# A minibinder for an Actinomycetes DUF1877 protein

The binder covered a patch of β-strands on a DUF1877 domain-containing protein from Actinomycetes, a surface that mixed hydrophobic and charged side chains. The starting design, an 84-residue minibinder, paired its single strand with two target strands and laid a helix on either side.

Target sequence: MVEEVEEAWDEPRVCELDKAWDALHRCLTDGRLQFGNGEFPLSHAILGGRPLLEGEDYVVCHLEPVEVRAVAEALAGVDEAWLRRRYAELEFEDYEGFRGEDDLAYTVCFLPDLREFYRRAAEQGQAVVFTVDQ

Starting binder sequence: MDIREFIRLFARWWLRLVEEEEEEDASAPEDYARRWRAFIMYLPELDEEELEIFVEEIEKFHKEKKKKKKKKKKKKKKKKKKKR

This is the structural model for those sequences.
Amino acid sequence: MVEEVEEAWDEPRVCELDKAWDALHRCLTDGRLQFGNGEFPLSHAILGGRPLLEGEDYVVCHLEPVEVRAVAEALAGVDEAWLRRRYAELEFEDYEGFRGEDDLAYTVCFLPDLREFYRRAAEQGQAVVFTVDQ
Amino acid sequence: MDIREFIRLFARWWLRLVEEEEEEDASAPEDYARRWRAFIMYLPELDEEELEIFVEEIEKFHKEKKKKKKKKKKKKKKKKKKKR
């Protein structure tokens, strides 16, 4: 029913990335915050896929189920050590966060939920929408 | 269920989620000039027509959210929700 759809959109269907999406995308790609950079499938976990909306204050991207499965598979190999290594290796052009251990720990905090989100979406044959706004 | 109704319910839930995160901003490590916040969600695959409707509703909600933010000048600290 309609009200049950509202309940079905609880926390398991959504993964909050807050401000960590920036550093996460950079770590999963080539270090730049750029739409479509890096290599599929990791490039599509955050800021990739098909752009649906690009405004001055927001971006919306969409992944088809086949892309979601590929991303989920790739993310299964991404753990905390992997992410910390990429953070240290890469230079973050025009990064507005304050680089350091606090920022890295903050960024890493979101990784387990992101992996589980993609695993669950892929398991259920779902599409994904990424959105960021100011 | 009708796709338009689904999209409206989703957008209402989305707006509520965004408002709650603004109240929880104290957990962010640092708050620079850029204040972009993101989340991702999964949903059934939509065909092109359904995707167009989705885009229209999302754009409408972004416009409403922007106006709501400007009205909320004296944003007050609020009770928090638990987070993991």
């Amino acid at each position: 029913m309609v009200e049950e759809v509202e309940e079905a959109w609880d926390e398991p269907r959504v993964c909050e990335l807050d401000k960590a999406w920036d550093a996460l995308h950079r770590c999963l790609t080539d270090g730049r915050l750029q739409f479509g950079n890096g290599e599929f499938p990791l490039s599509h976990a955050i800021l990739g896929g098909r752009p649906l909306l690009e405004g001055e204050d927001y971006v919306v991207c969409h992944l088809e189920p086949v892309e979601v499965r590929a991303v989920a598979e790739a993310l299964a190999g991404v753990d905390e050590a992997w992410l910390r290594r990429r953070y240290a290796e890469l230079e973050f052009e025009d990064y507005e966060g304050f680089r350091g251990e606090d920022d890295l720990a903050y960024t890493v905090c979101f990784l387990p939920d992101l992996r589980e989100f993609y695993r669950r979406a892929a398991e259920q044959g779902q599409a994904v929408v990424f959105t960021v706004d100011q | 269920m009708d796709i338009r109704e689904f999209i409206r319910l989703f957008a209402r839930w989305w707006l509520r989620l965004v408002e709650e995160e603004e109240e929880e901003d104290a957990s962010a490590p640092e708050d620079y000039a850029r204040r972009w916040r993101a989340f991702i969600m999964y949903l059934p695959e939509l065909d092109e027509e359904e995707l167009e409707i989705f885009v229209e509703e999302i754009e409408k909600f972004h416009k409403e959210k922007k106006k709501k933010k400007k009205k909320k000048k004296k944003k007050k600290k609020k009770k928090k929700k638990k987070k993991r």

All structures and binding effects described here came from computational models of the complex, not from measurement. Each candidate was made from the running best, initially the starting design, and compared with it.

## R34K/V55Q

For the R34K/V55Q variant, predicted affinity held steady. In the loop before the binder's strand, K34 gave up arginine's contact with target E96 and only grazed target K19. In the second helix, Q55 lost valine's packing on target L53 but hydrogen-bonded to the backbone of target L52.

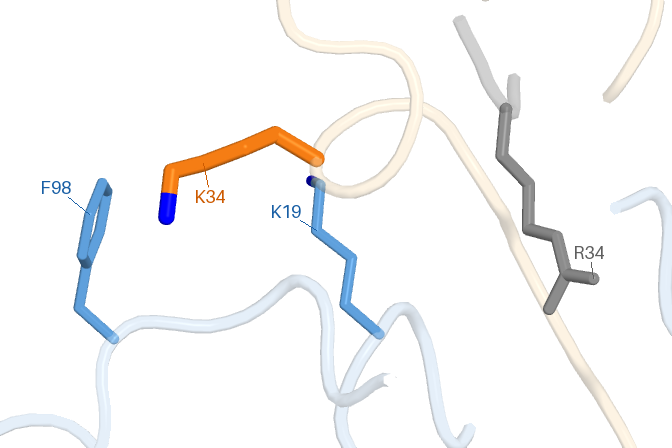
R34K near target K19 and F98, with the old binder overlaid on the new pose, the old side chain gray, the new one orange and target residues blue. Throughout, dashed lines are the polar contacts of just the one model drawn; the text counts only contacts that most of the models share.

## Y42M

Y42M kept modelled affinity at baseline. The binder's strand residue Y42 had packed among target R13, F117, R120, A121, Q124 and Q126. Methionine kept most of this packing and the backbone pairing with R13 but lost the hydrogen bond to Q124, which therefore seemed dispensable.

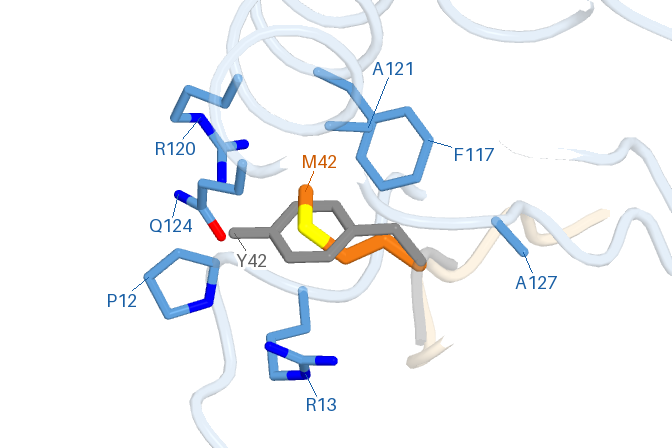
Y42M with target R13, F117, R120, A121 and Q124.

## R35K

As a result of R35K, predicted affinity was neither gained nor lost. This binder loop position stayed positive and peripheral: both side chains brushed target D133 and Q134, and lysine also grazed target K19.

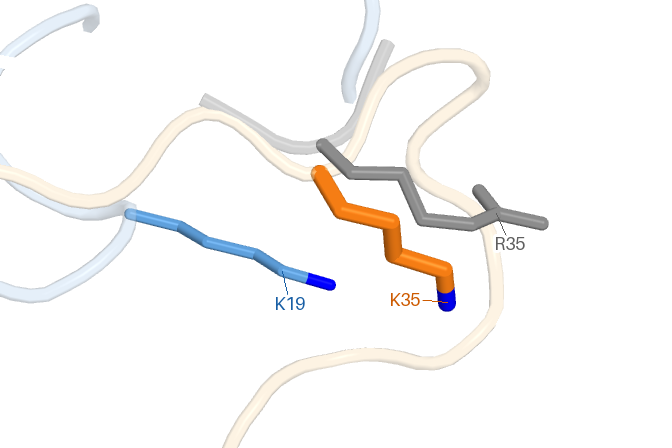
R35K beside target K19.

## F39Y/I40K

The F39Y/I40K variant was predicted to bind more weakly than the running best. On the binder's strand, Y39 kept target T131 but traded V14 for E16. I40 had filled a hydrophobic pocket formed by target C15, L17, F117, Y118, V128 and F130. Lysine found hydrogen bonds to target Y118 and the A45 and I46 backbone, but these may not have repaid burying its charge. Neither change was tested alone.

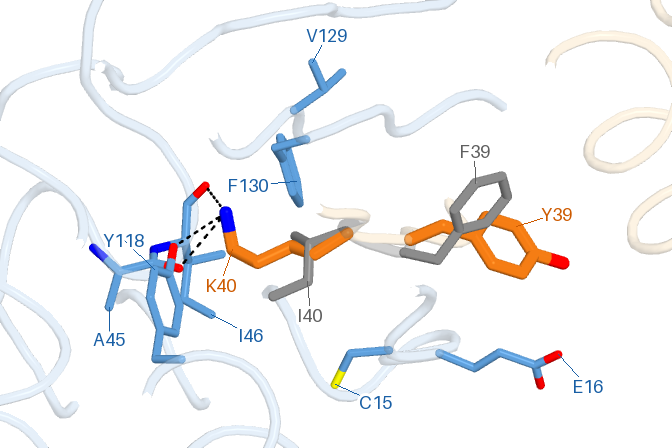
I40K and F39Y with target C15, E16, A45, I46, Y118 and F130.

## I40W

With I40W, the binder's engagement with the target was expected to be impaired. Tryptophan occupied the same pocket, reaching target A45 and I46 but losing V128, while binder R37 lost its salt bridge to target D18. The ring was probably too bulky to fit without disturbing the strand.

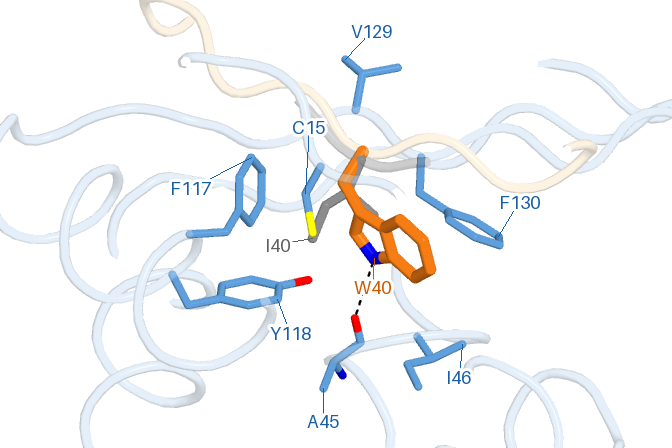
I40W with target C15, A45, I46, F117, Y118 and F130.

## Y42V

Y42V brought no change in predicted binding. Valine no longer reached target R120, A121 or Q124, but kept R13, F117, Q126 and the backbone pairing. As with methionine, this suggested that the position did not need an aromatic ring.

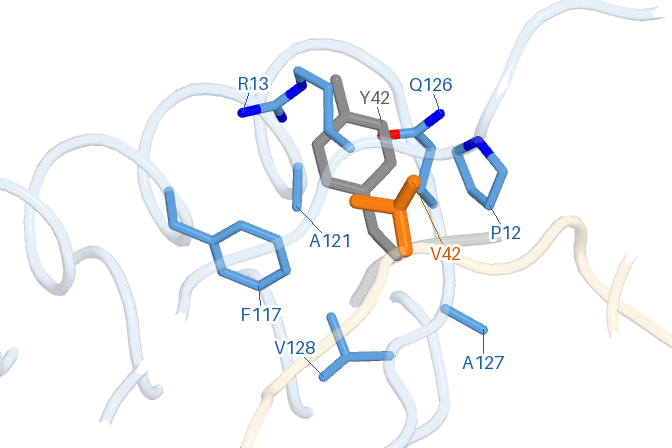
Y42V with target R13, F117, A121 and Q126.

## V55L/K65S

For V55L/K65S, computed affinity stayed level. In the binder's second helix, L55 covered target L52 and L53 as valine had, and S65 replaced a salt bridge to target D133 with a hydrogen bond. The candidate was not carried forward.

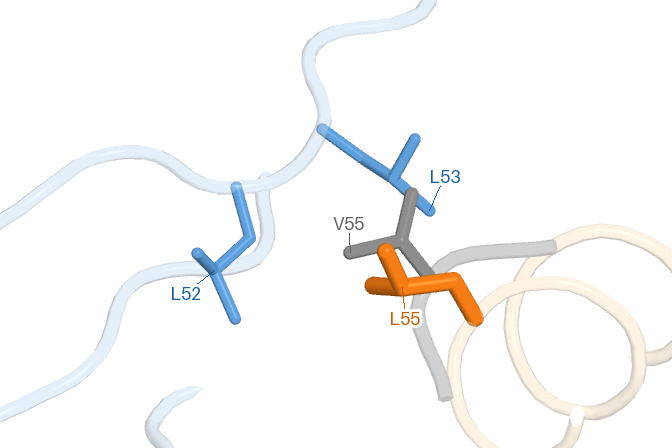
V55L against target L52 and L53.

## M41L/L43A

M41L/L43A raised predicted affinity, and this candidate became the running best. Both strand positions kept their backbone pairing. L41 added target V129 to methionine's contact with V14, while A43 gave up leucine's contacts with target W9 and V129.

The binder's first helix also shifted its contacts away from target V5 and W9: F6 now met target V129, L9 met V14, and F10 met T131. A smaller residue at 43 may have made room for this arrangement, though the two changes were not separated.

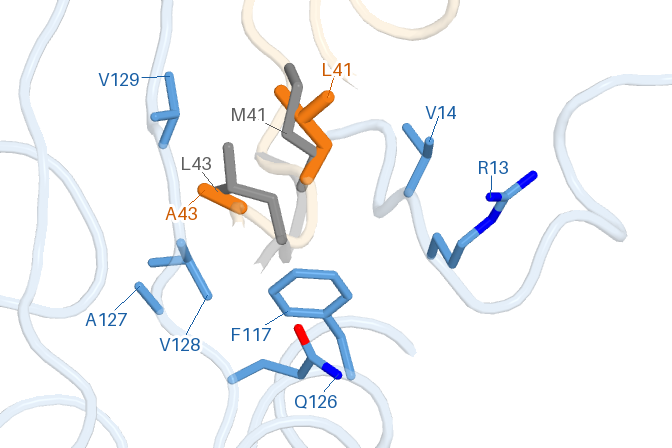
M41L and L43A with target V14, A127, V128 and V129.

## A43N

As a result of A43N, predicted affinity fell sharply. Alanine had sat against target A127 and V128 at the end of the binder's strand. The variant gave no reliable model of the complex, so there were no new contacts to read, but a larger, polar amide plausibly suited this nonpolar spot poorly.

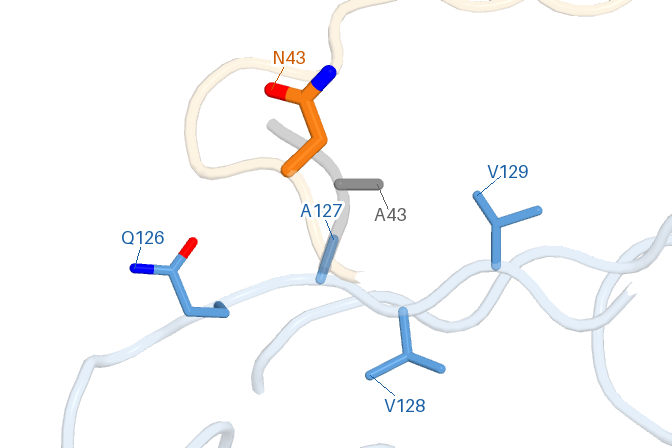
A43N with target Q126, A127, V128 and V129.

## K69L

The K69L variant was no different from the running best in modelled binding. Lysine, in the binder's second helix, had hydrogen-bonded to the backbone of the target's terminal Q134, which leucine only skimmed. That bond apparently contributed little.

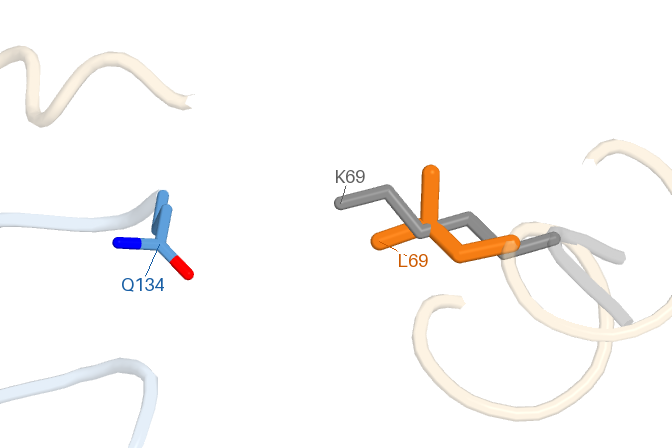
K69L beside target Q134.

## E5F/R37T

E5F/R37T was expected to impair engagement. In the binder's first helix, E5 had no steady target contact, and F5 scarcely reached target R13. On the strand, T37 kept its backbone pairing with target D133 but lost arginine's salt bridge to D18 and its packing on K19. The lost bridge was a plausible cause, though R37T was not tested alone.

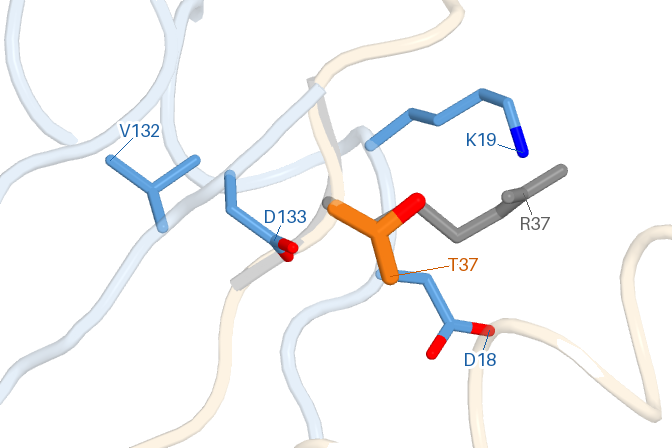
R37T with target D18, K19, V132 and D133.

## L41K

L41K gave a much worse predicted binder. Lysine kept the backbone pairing and target V14 but stopped packing on V129. The binder's F6 and L9 also lost those valines, suggesting that a charge here disrupted a hydrophobic cluster shared by strand and helix.

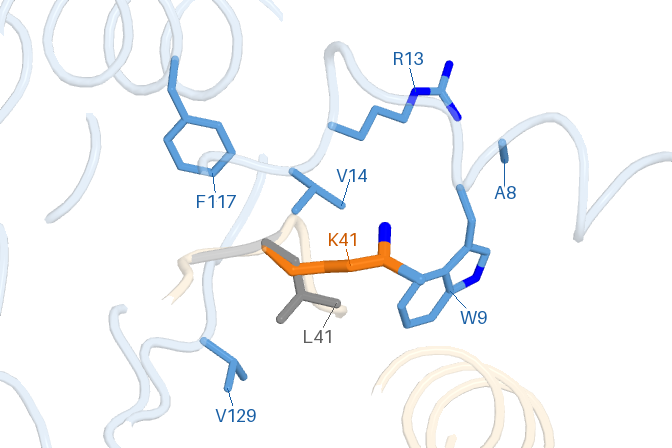
L41K with target W9, R13, V14 and V129.

## R16E

For the R16E variant, modelled affinity declined. The binder's R16, in the first helix, had formed a salt bridge with the target's E16, whereas glutamate made no lasting contact. Charge reversal probably turned attraction into repulsion, and binder L9 and L41 also lost packing on target V14 and V129, respectively.

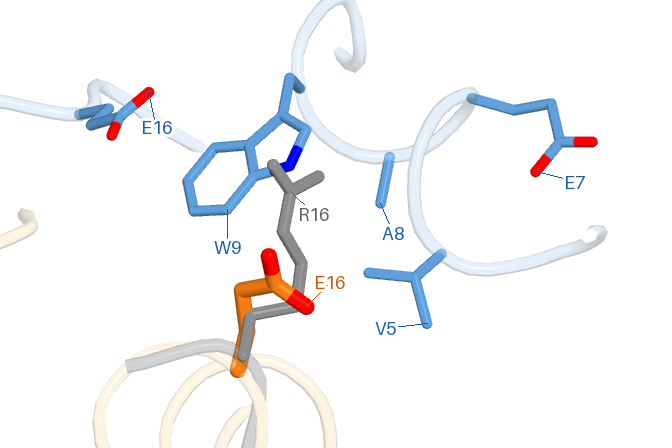
R16E with target E7, W9 and E16.

## L41R/E59Q

L41R/E59Q lowered computed affinity. Q59, in the binder's second helix, packed on target L53 as glutamate had. Like lysine, R41 lost its packing on target V129, and the first helix lost its F6 and L9 contacts with target V129 and V14. The resemblance to L41K pointed to the charge at 41, although E59Q could also have contributed.

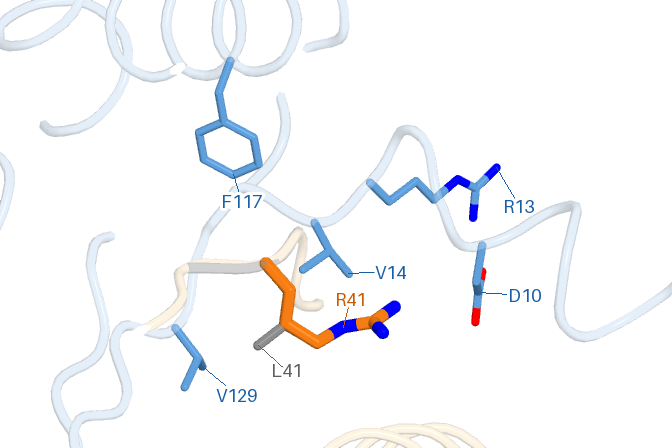
L41R with target D10, R13, V14 and V129.

## A43M

As a result of A43M, some predicted affinity was lost. Methionine packed on target V129 instead of A127 and V128, and binder F6, L9 and F10 lost the contacts they had gained with M41L/L43A. Since methionine is nonpolar, this suggested that size itself mattered at 43.

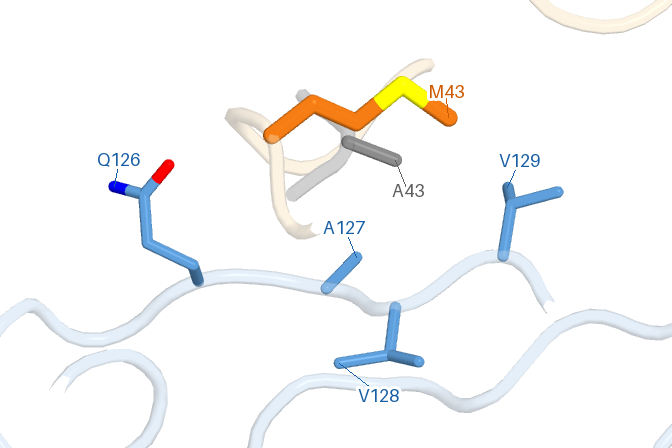
A43M with target A127, V128 and V129.

## F6W

The F6W variant was predicted to be far weaker than the running best. Phenylalanine had packed on target V129, but tryptophan made only glancing contact with it and with target W9. Binder L9 lost target V14 and binder W13 lost target E16, so the larger ring probably unseated the first helix.

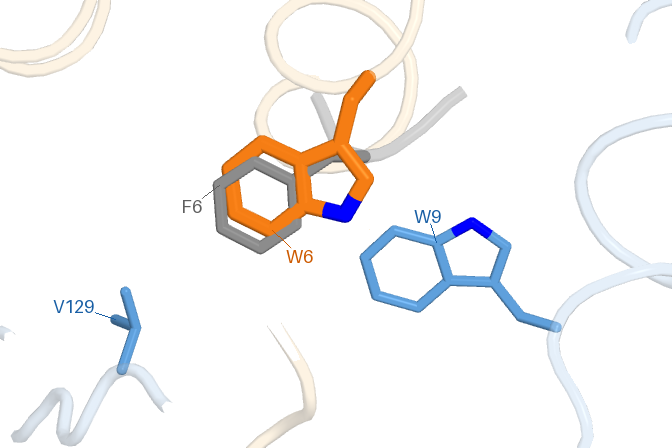
F6W with target W9 and V129.

## A33P

With A33P, engagement was expected to be enhanced, and the change was carried into the running best. In the loop before the binder's strand, alanine had grazed target E96, while proline made no steady contact. Binder R34 gained a backbone hydrogen bond to target Q134, but other contacts were lost and new like-charge pairs appeared. The contacts did not explain the gain; proline may have stiffened the loop in a useful shape.

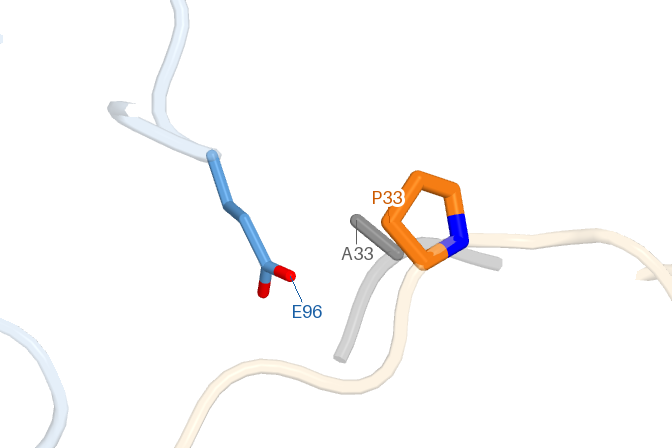
A33P near target E96.

## L9I/F54M

L9I/F54M made no difference to predicted binding. In the binder's first helix, I9 packed on target D10 instead of E11, R13 and V14. In the second, M54 touched target L52 and V129 only lightly, where phenylalanine had packed on L52 and V60. The contacts did not show why these losses were tolerated, and neither change was kept.

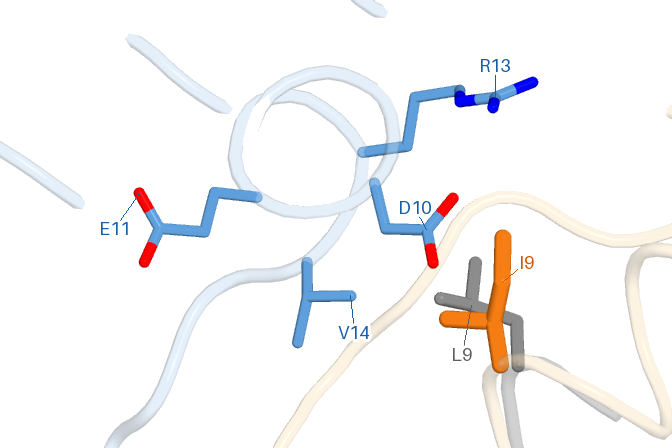
L9I with target D10, E11, R13 and V14.

## E5L

For the E5L variant, modelled affinity was unchanged. In the running best, binder E5 had by now formed a salt bridge with target R13. Leucine packed on target W9 instead, apparently an even trade, and was not kept.

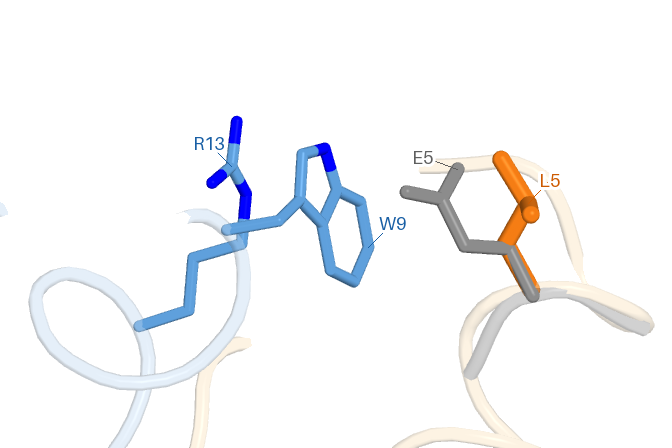
E5L with target W9 and R13.

## The final design

The best design overall carried A33P/M41L/L43A. It was predicted to bind far better than the starting design, and its interface was modelled with confidence.

Final binder sequence: MDIREFIRLFARWWLRLVEEEEEEDASAPEDYPRRWRAFILYAPELDEEELEIFVEEIEKFHKEKKKKKKKKKKKKKKKKKKKR

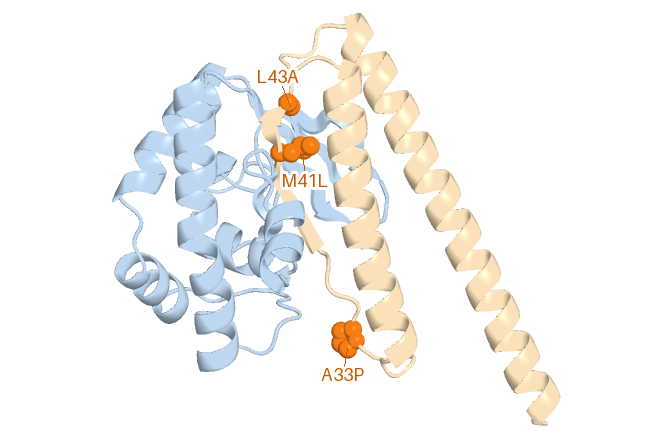
The final complex, with the target pale blue, the binder pale orange and the side chains that differ from the start as orange spheres.

## What this target wants from a binder

The predictions favored a binder strand, residues 37 to 43, paired by its backbone with target R13–D18 on one side and A127–D133 on the other. Along it they favored isoleucine at 40 in the hydrophobic pocket, leucine at 41 over target V14 and V129, and a small alanine at 43, which seemed to leave room for binder F6 on V129. They also favored proline at 33, arginine at 16 opposite target E16 and, less certainly, arginine at 37 opposite target D18. Binder W36 and A38 packed on target W21 and V132 but were never varied.

The models argued against tryptophan at binder positions 6 and 40, positive charge at 41 and probably 40, asparagine or methionine at 43, and an acid at 16. Position 42, loop positions 34 and 35, and second-helix positions 54, 55, 65 and 69 tolerated the changes tried without any predicted gain.